The starting design is a 68-residue minibinder, set against a cysteine hydrolase family protein from the Rhizobium/Agrobacterium group.

Target: PFFVSGTEGAEIIPNIAPQHGEAVVTKRYPNSFRETELASLLSSAGVDEVTVIGAMSHMCIDATARAASDLGSKTTVVEDACATRDLEFRGEVVPAAKVHAAYMSALAFGYGQVVSTRDYLAK

Starting design: MSRRTRRAVLLVDAPPDFDAEARVYIALPGSPGPGISAPELMRRLVDPDEVERMERAADAVLRDLRSE

The predicted pose of the binder on its target:
């Protein structure tokens, strides 16, 4: 798996299972749906629109937003509620701001709406 | 039905390193929210100014969901 579940020290805080409005899902891949109960939880709650925030724009945000869209959810990414880091390729640093912009542009092209928090809140 | 569409906010955590599990928090309308801070999510991966910006934006998004 992409993320290795540790038996030492990485055992966790037990799932704090909120009963009527929030949940925490442990994932081992950038795609939050892969091999997790996330899709079942959203379906059981009647969710058909998802908004994705968090980190990192180029990896877990990207994978999760694409998967949500591919599974049929209307998908929104609030881009300034996402962050990433500098990347490196063949000795060249790609600054975090450019990494973020490239991945947001790709998501907006074919997977969902990519908006600022300001536009998100304006309804 | 209750407004016809139900939305959720997924707050996606980044793992601190490749040998750690990560989390995704699912917030639904009317919920108190996940209760985690952006510094814990981002502490090892991003510039502190970026964490503060993301935290403010994430808080605004989650507050909006709760007011539905």

The binder's first strand, from Arg6 to Val12, pairs backbone to backbone with the target from Asp48 to Ala55. Its second strand, from Ala22 to Ile26, pairs with target Ala23 to Lys27. Its first helix reaches target Ala55 and Met56, while its second lies along Val78 to Ala83, Tyr120 and Leu121. All structures and outcomes here are computed, and none has been confirmed by experiment.

## Trial 1: Glu40 and Val46

What happens when the binder takes E40R and V46L? It outperforms the starting design in silico. In the loop between the helices, Val46 only grazes target Ala83, Thr84 and Arg85, whereas the longer Leu46 settles against Met56, Thr84 and Arg85. Position 40 has no lasting contact either way, so leucine's reach is the likelier explanation, though it is not tested alone. Both mutations enter the baseline, the best design so far.

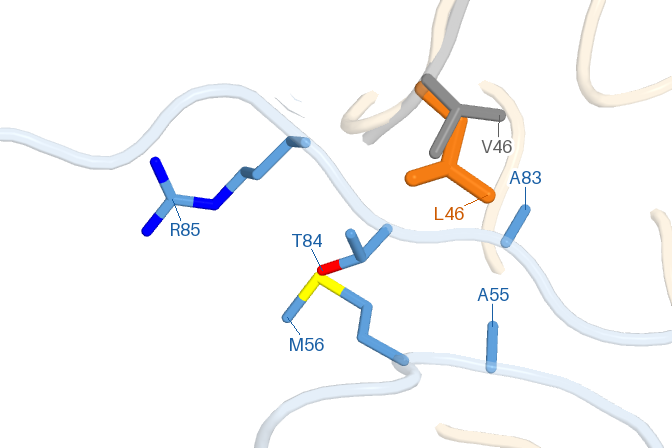
V46L, with the old side chain in gray, the new one in orange, and target residues including Met56, Thr84 and Arg85 in blue. Only one of the repeated predictions is pictured each time, with dashes for its possible hydrogen bonds; the text counts only contacts that most of the models share.

## Trial 2: Asp13 and Met42

How does the binder fare with D13L and M42Q? Predicted affinity is about the same, so the baseline stays. Leu13, like the aspartate, only brushes target Lys27 and Ala55, adding a faint touch on Cys60. The polar Gln42 gives up methionine's contact with target Ala55 at no evident net cost.

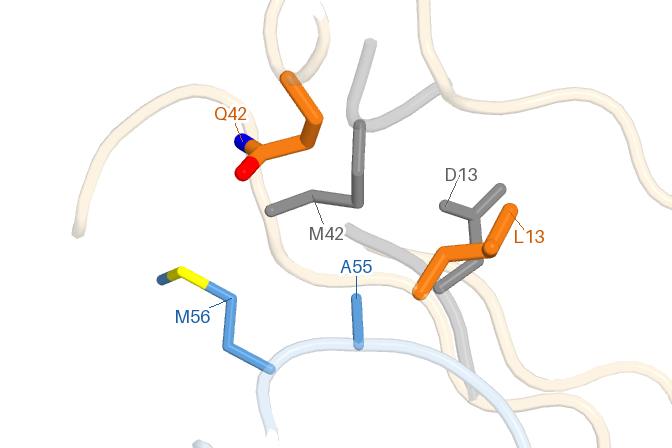
D13L and M42Q near target Ala55 and Met56.

## Trial 3: Met42 and Ala60

And if M42Q comes with A60E? The modelled interaction holds level, and neither is kept. Gln42 again loses target Ala55, while Glu60, on the second helix, rests against target Thr117 and Leu121, which alanine hardly reaches. These uncharged neighbours offer glutamate no salt bridge.

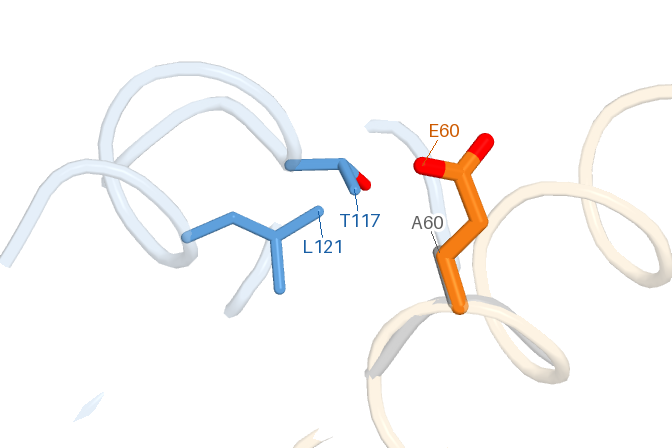
A60E beside target Thr117 and Leu121.

## Trial 4: Thr5 and Ala60

What comes of pairing T5R with A60E? The design ties with the baseline in silico and is set aside. Just before the first strand, Arg5 trades threonine's packing on target Glu49 for a salt bridge with Asp48, and Glu60 sits as before. The charges match, but an exposed ion pair may add little.

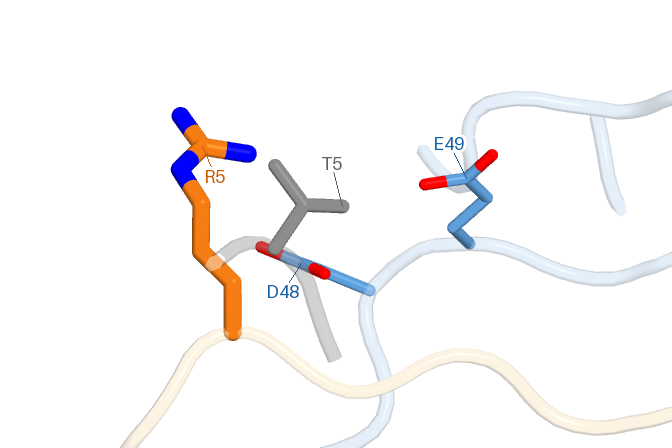
T5R beside target Asp48 and Glu49.

## Trial 5: Phe18, Val24 and Glu50

What do F18Y, V24S and E50R do together? Predicted affinity is lower, and the baseline stands. On the second strand, Ser24 keeps the backbone pairing but replaces valine's packing on target Val25 and Ser32 with a hydrogen bond to Ser32. Arg50 gains a salt bridge with target Glu79 and hydrogen bonds to Cys82 and His100, yet binder Arg53 lets go of the target backbone at Asp80 and Cys82. Position 18 stays clear of the interface. The new polar contacts may not repay the losses.

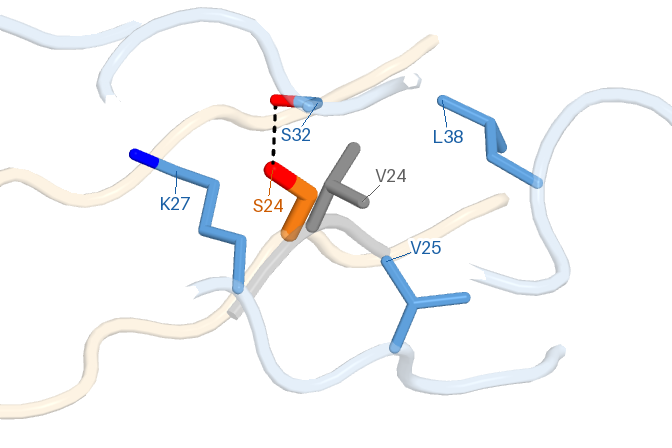
V24S among target Val25, Lys27, Ser32 and Leu38.

## Trial 6: Ala8, Pro16 and Arg23

Where do A8Q, P16E and R23Y lead? The modelled interaction gets weaker, so all are dropped. Gln8 keeps the strand pairing and extends from target Val47 to Leu42, bringing a polar amide into greasy surroundings. Tyr23 lies on target Val24 as arginine does, and position 16 has no steady partner. Burying the amide or losing proline's stiffness could be costly, but the contacts do not settle it.

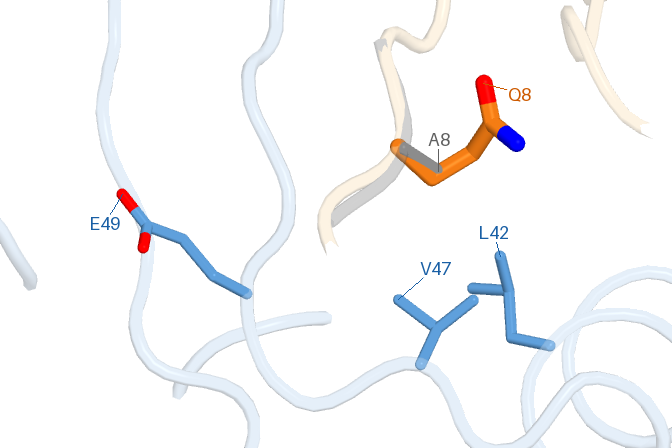
A8Q near target Leu42, Val47 and Glu49.

## Trial 7: Leu10, Glu50 and Met54

What is the effect of L10E, E50Q and M54F? The design underperforms the baseline in silico and is discarded. Glu10 keeps leucine's contacts, but puts a charge against the hydrophobic target Leu38 and Val50, a plausible penalty. Phe54 gains target Ile53 and loses methionine's contacts with Cys82 and Ala83. Gln50 hydrogen bonds to the backbone of target Thr84, while binder Arg53 again loses its backbone partners.

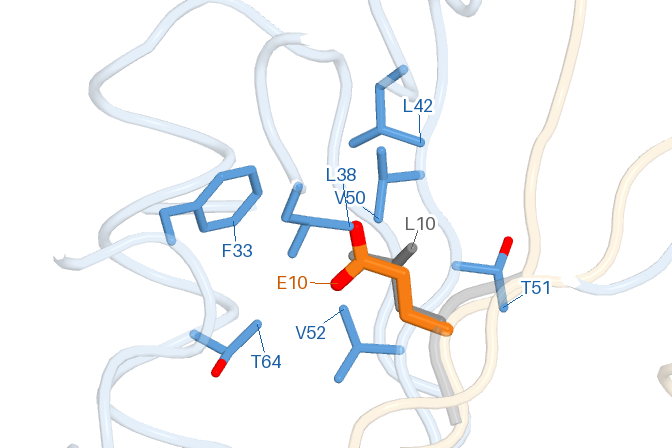
L10E among target residues including Phe33, Leu38, Leu42 and Val50.

## Trial 8: Val12, Asp19 and Gly33

How do V12T, D19K and G33R play out? Predicted affinity barely moves, leaving the baseline in place. Threonine is shaped like valine, and Thr12 preserves the strand pairing and the packing on target Cys60 and Thr64. It loses target Ile61 but adds a hydrogen bond to the backbone of Ala55, perhaps an even trade. The binder's Lys19 and Arg33 only skim the target.

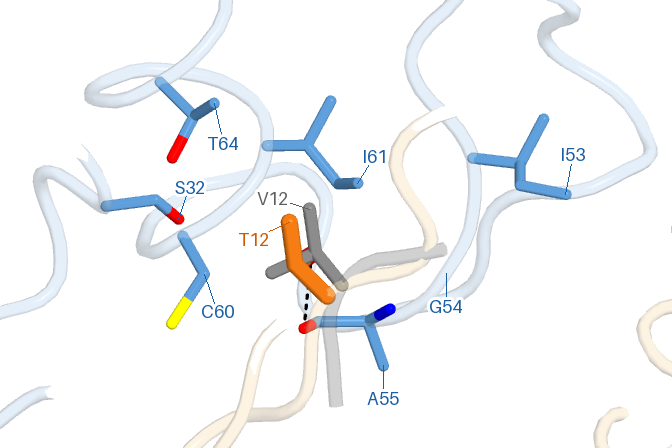
V12T near target Ala55, Cys60, Ile61 and Thr64.

## Trial 9: Arg6, Val9 and Pro34

What follows from R6M, V9Y and P34A? The modelled interaction gets much weaker, and none is carried forward. Met6 keeps the strand pairing but cannot make arginine's hydrogen bond to the backbone of target Ala45. Tyr9 leaves target Ile53 for Thr51 and Tyr120, suggesting a ring too bulky for valine's place. Ala34 gains a backbone hydrogen bond to target Glu22. The first-strand changes are the likelier causes.

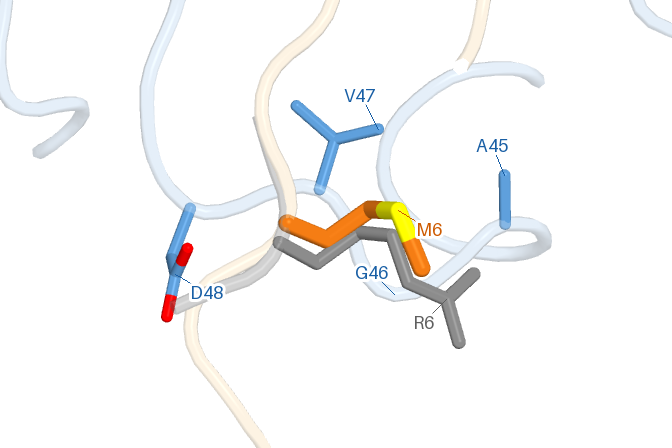
R6M beside target Ala45, Gly46, Val47 and Asp48.

## Trial 10: Tyr25 and Leu46

What about Y25F with L46M? The design performs on a par with the baseline in silico and is not adopted. Phe25 rests on target Val24 just as tyrosine does, so the hydroxyl seems dispensable. Met46 retains target Thr84 and Arg85 and exchanges Met56 for Ala55 and Ala83, suggesting that another flexible hydrophobic side chain can serve here.

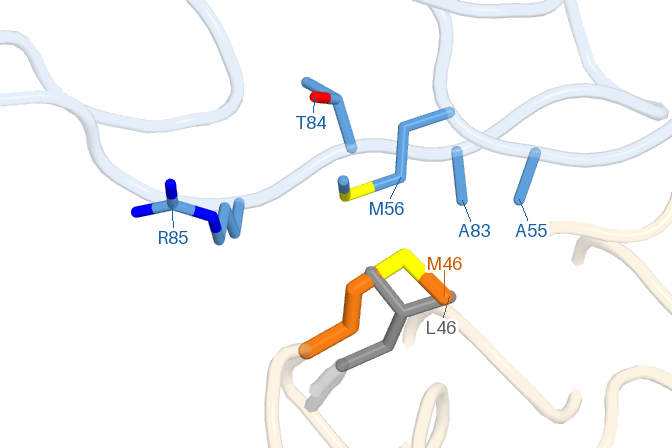
L46M among target Ala55, Met56, Ala83, Thr84 and Arg85.

## Trial 11: Thr5, Asp13 and Pro39

What results when T5R and D13L are combined with P39L? Predicted affinity is higher, and all three join the baseline. Arg5 now forms its salt bridge with target Glu49. Leu13 still makes only faint contacts, but its neighbour Ala14 pairs with the backbone of target Ala55 and packs on Met56, extending the strand pairing. Leu39 has no steady contact. T5R and D13L each appeared earlier in level designs, so the gain may need P39L or the combination.

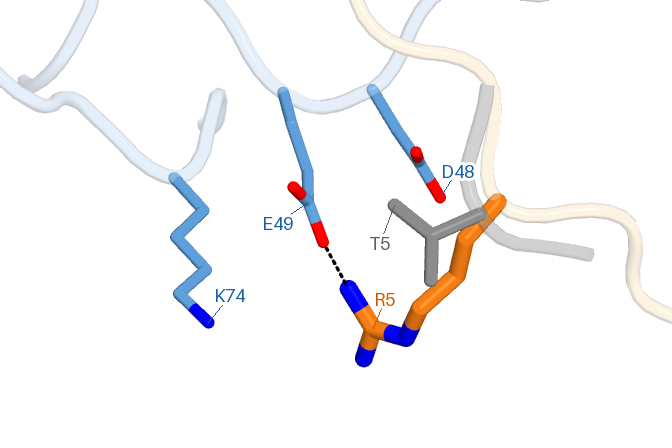
T5R near target Asp48, Glu49 and Lys74.

## Trial 12: Arg44 and Val51

How does the binder respond to R44E and V51A? The modelled interaction is essentially unchanged, so the baseline remains. Helix position 44 stays off the interface, and Ala51 only grazes target Ala83. Elsewhere, binder Asp47 gains a backbone bond with target Thr84 while Arg5 loses its salt bridge, shifts that may cancel.

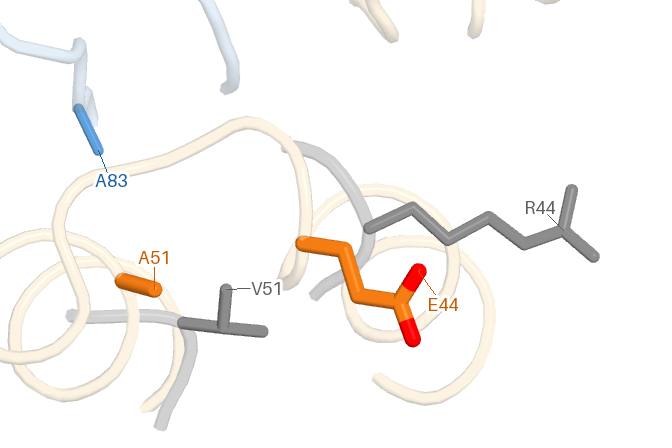
V51A and R44E, drawn with target Ala83.

## Trial 13: Met42, Arg44 and Leu65

What do M42Q, R44E and L65I bring? Predicted affinity stays similar, and none is retained. Gln42 loosens methionine's hold on target Ala55, while positions 44 and 65 have no steady contact before or after. The binder's Arg5 again loses its salt bridge, which suggests that this bridge is not essential.

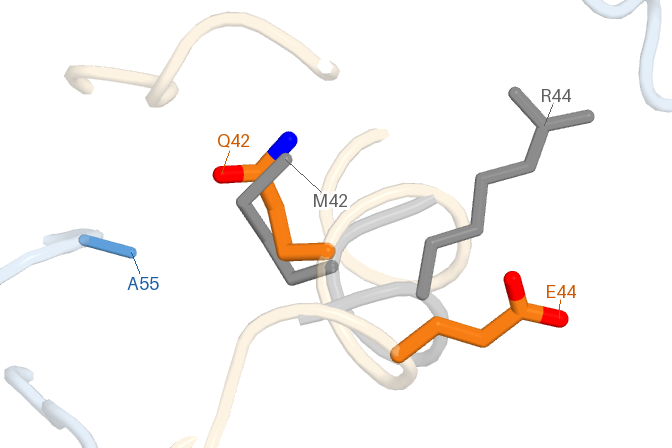
M42Q and R44E, drawn with target Ala55.

## Trial 14: Val9, Leu10 and Leu11

What happens to the first strand with V9N, L10N and L11I? The design underperforms by a wide margin in silico, and the baseline is kept. Asn9 loses target Ile53, and Asn10 loses both the packing on Leu38 and Val50 and the pairing with Thr51 and Ile53. Ile11 still lies on target Ile53, but the binder shifts and its Arg6 comes unpaired. Asparagine is polar and a poor strand former, which probably undermines packing and pairing alike.

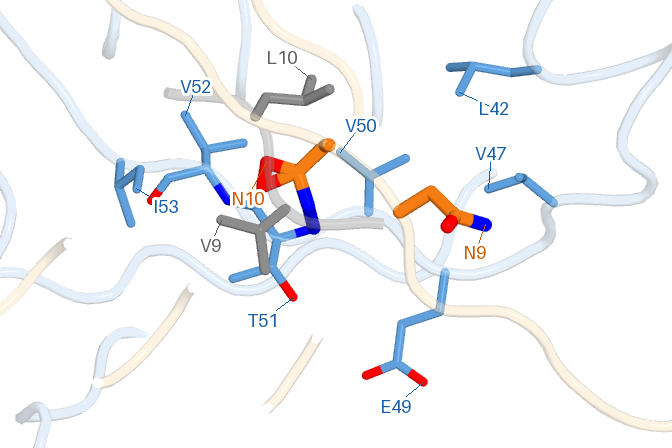
L10N and V9N along target residues including Val50, Thr51, Val52 and Ile53.

## Trial 15: Arg23, Val24 and Leu46

How do R23N, V24I and L46F fare? The modelled interaction gets weaker, so they are left behind. Asn23 adds a hydrogen bond to target Thr26, and Ile24 adds packing on Lys27 to valine's contacts. Phe46 picks up target Ala55 but loses Met56 and Arg85, and binder Ala14 also leaves Met56. The rigid ring may fit less well than leucine or methionine, though its effect is not isolated.

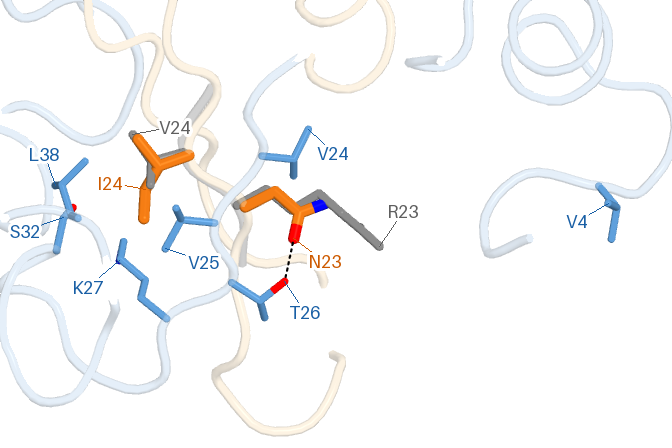
V24I and R23N near target Val24, Val25, Thr26 and Lys27.

## Trial 16: Asp49 and Ala60

What does D49A do alongside A60E? Predicted affinity is comparable, and the baseline holds. Binder position 49 has no steady contact in either form. Glu60 leans on target Thr117 and Leu121, where alanine falls short, while binder Asp64 loses a salt bridge with target Lys123.

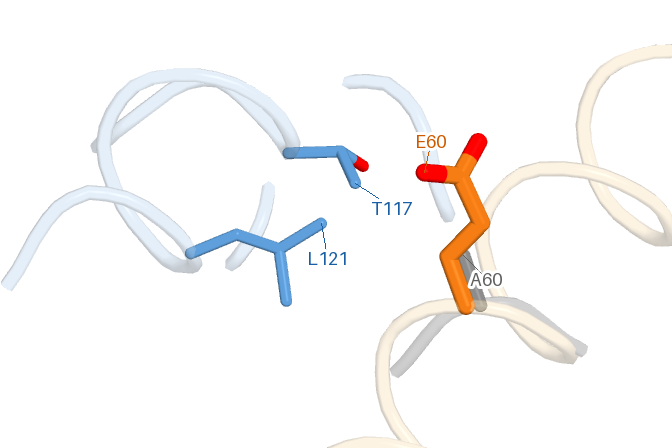
A60E next to target Thr117 and Leu121.

## Trial 17: Asp17 and Ala60

And D17S with A60E? The design matches the baseline in silico and is not taken up. Loop position 17 stays away from the target, and Glu60 again meets Thr117 and Leu121. Whatever mutation accompanies it, this extra contact yields no predicted gain.

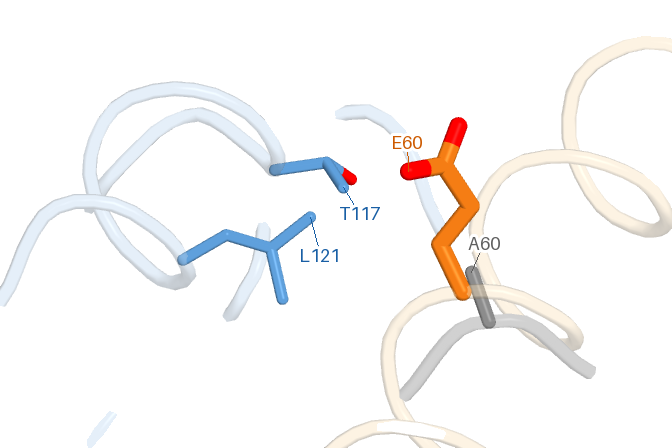
A60E with target Thr117 and Leu121.

## What the target wants

The best design is that of trial 11, carrying T5R, D13L, P39L, E40R and V46L. It far outperforms the start in silico, and its interface is predicted with confidence.

Final design: MSRRRRRAVLLVLAPPDFDAEARVYIALPGSPGPGISALRLMRRLLDPDEVERMERAADAVLRDLRSE

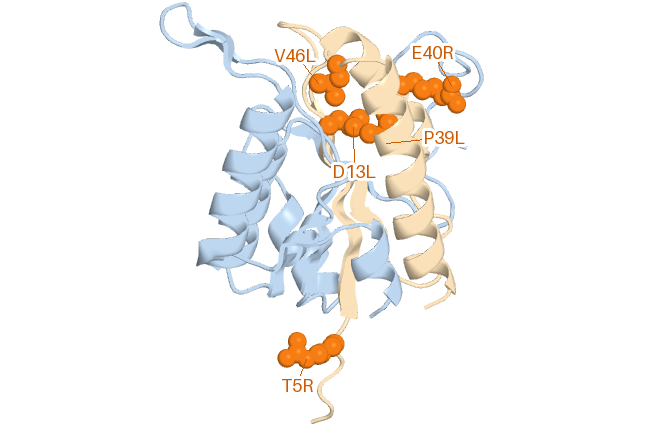
The final complex, with the target in pale blue, the binder in pale orange and the side chains that differ from the start as orange spheres.

The predictions favor a binder that pairs with both target strands, especially along Asp48 to Ala55. On the first strand they favor Arg6 reaching the target backbone, a small residue at 8, a compact hydrophobic one at 9 against target Ile53, and leucine at 10 against Leu38 and Val50. Valine or threonine suits position 12. On the second strand, valine at 24 packs on target Val25 and Ser32, and tyrosine or phenylalanine serves at 25.

They also favor leucine or methionine at 46, against target Thr84 and Arg85, and keeping Arg53 within reach of the target backbone at Asp80 and Cys82. Binder positions 17, 42, 44, 49 and 60 appear tolerant. The changes to avoid, inferred from mutations made in groups, are polar or charged residues at 8 to 10, rings at 9, 46 or 54, and new contacts from position 50 that come at Arg53's expense.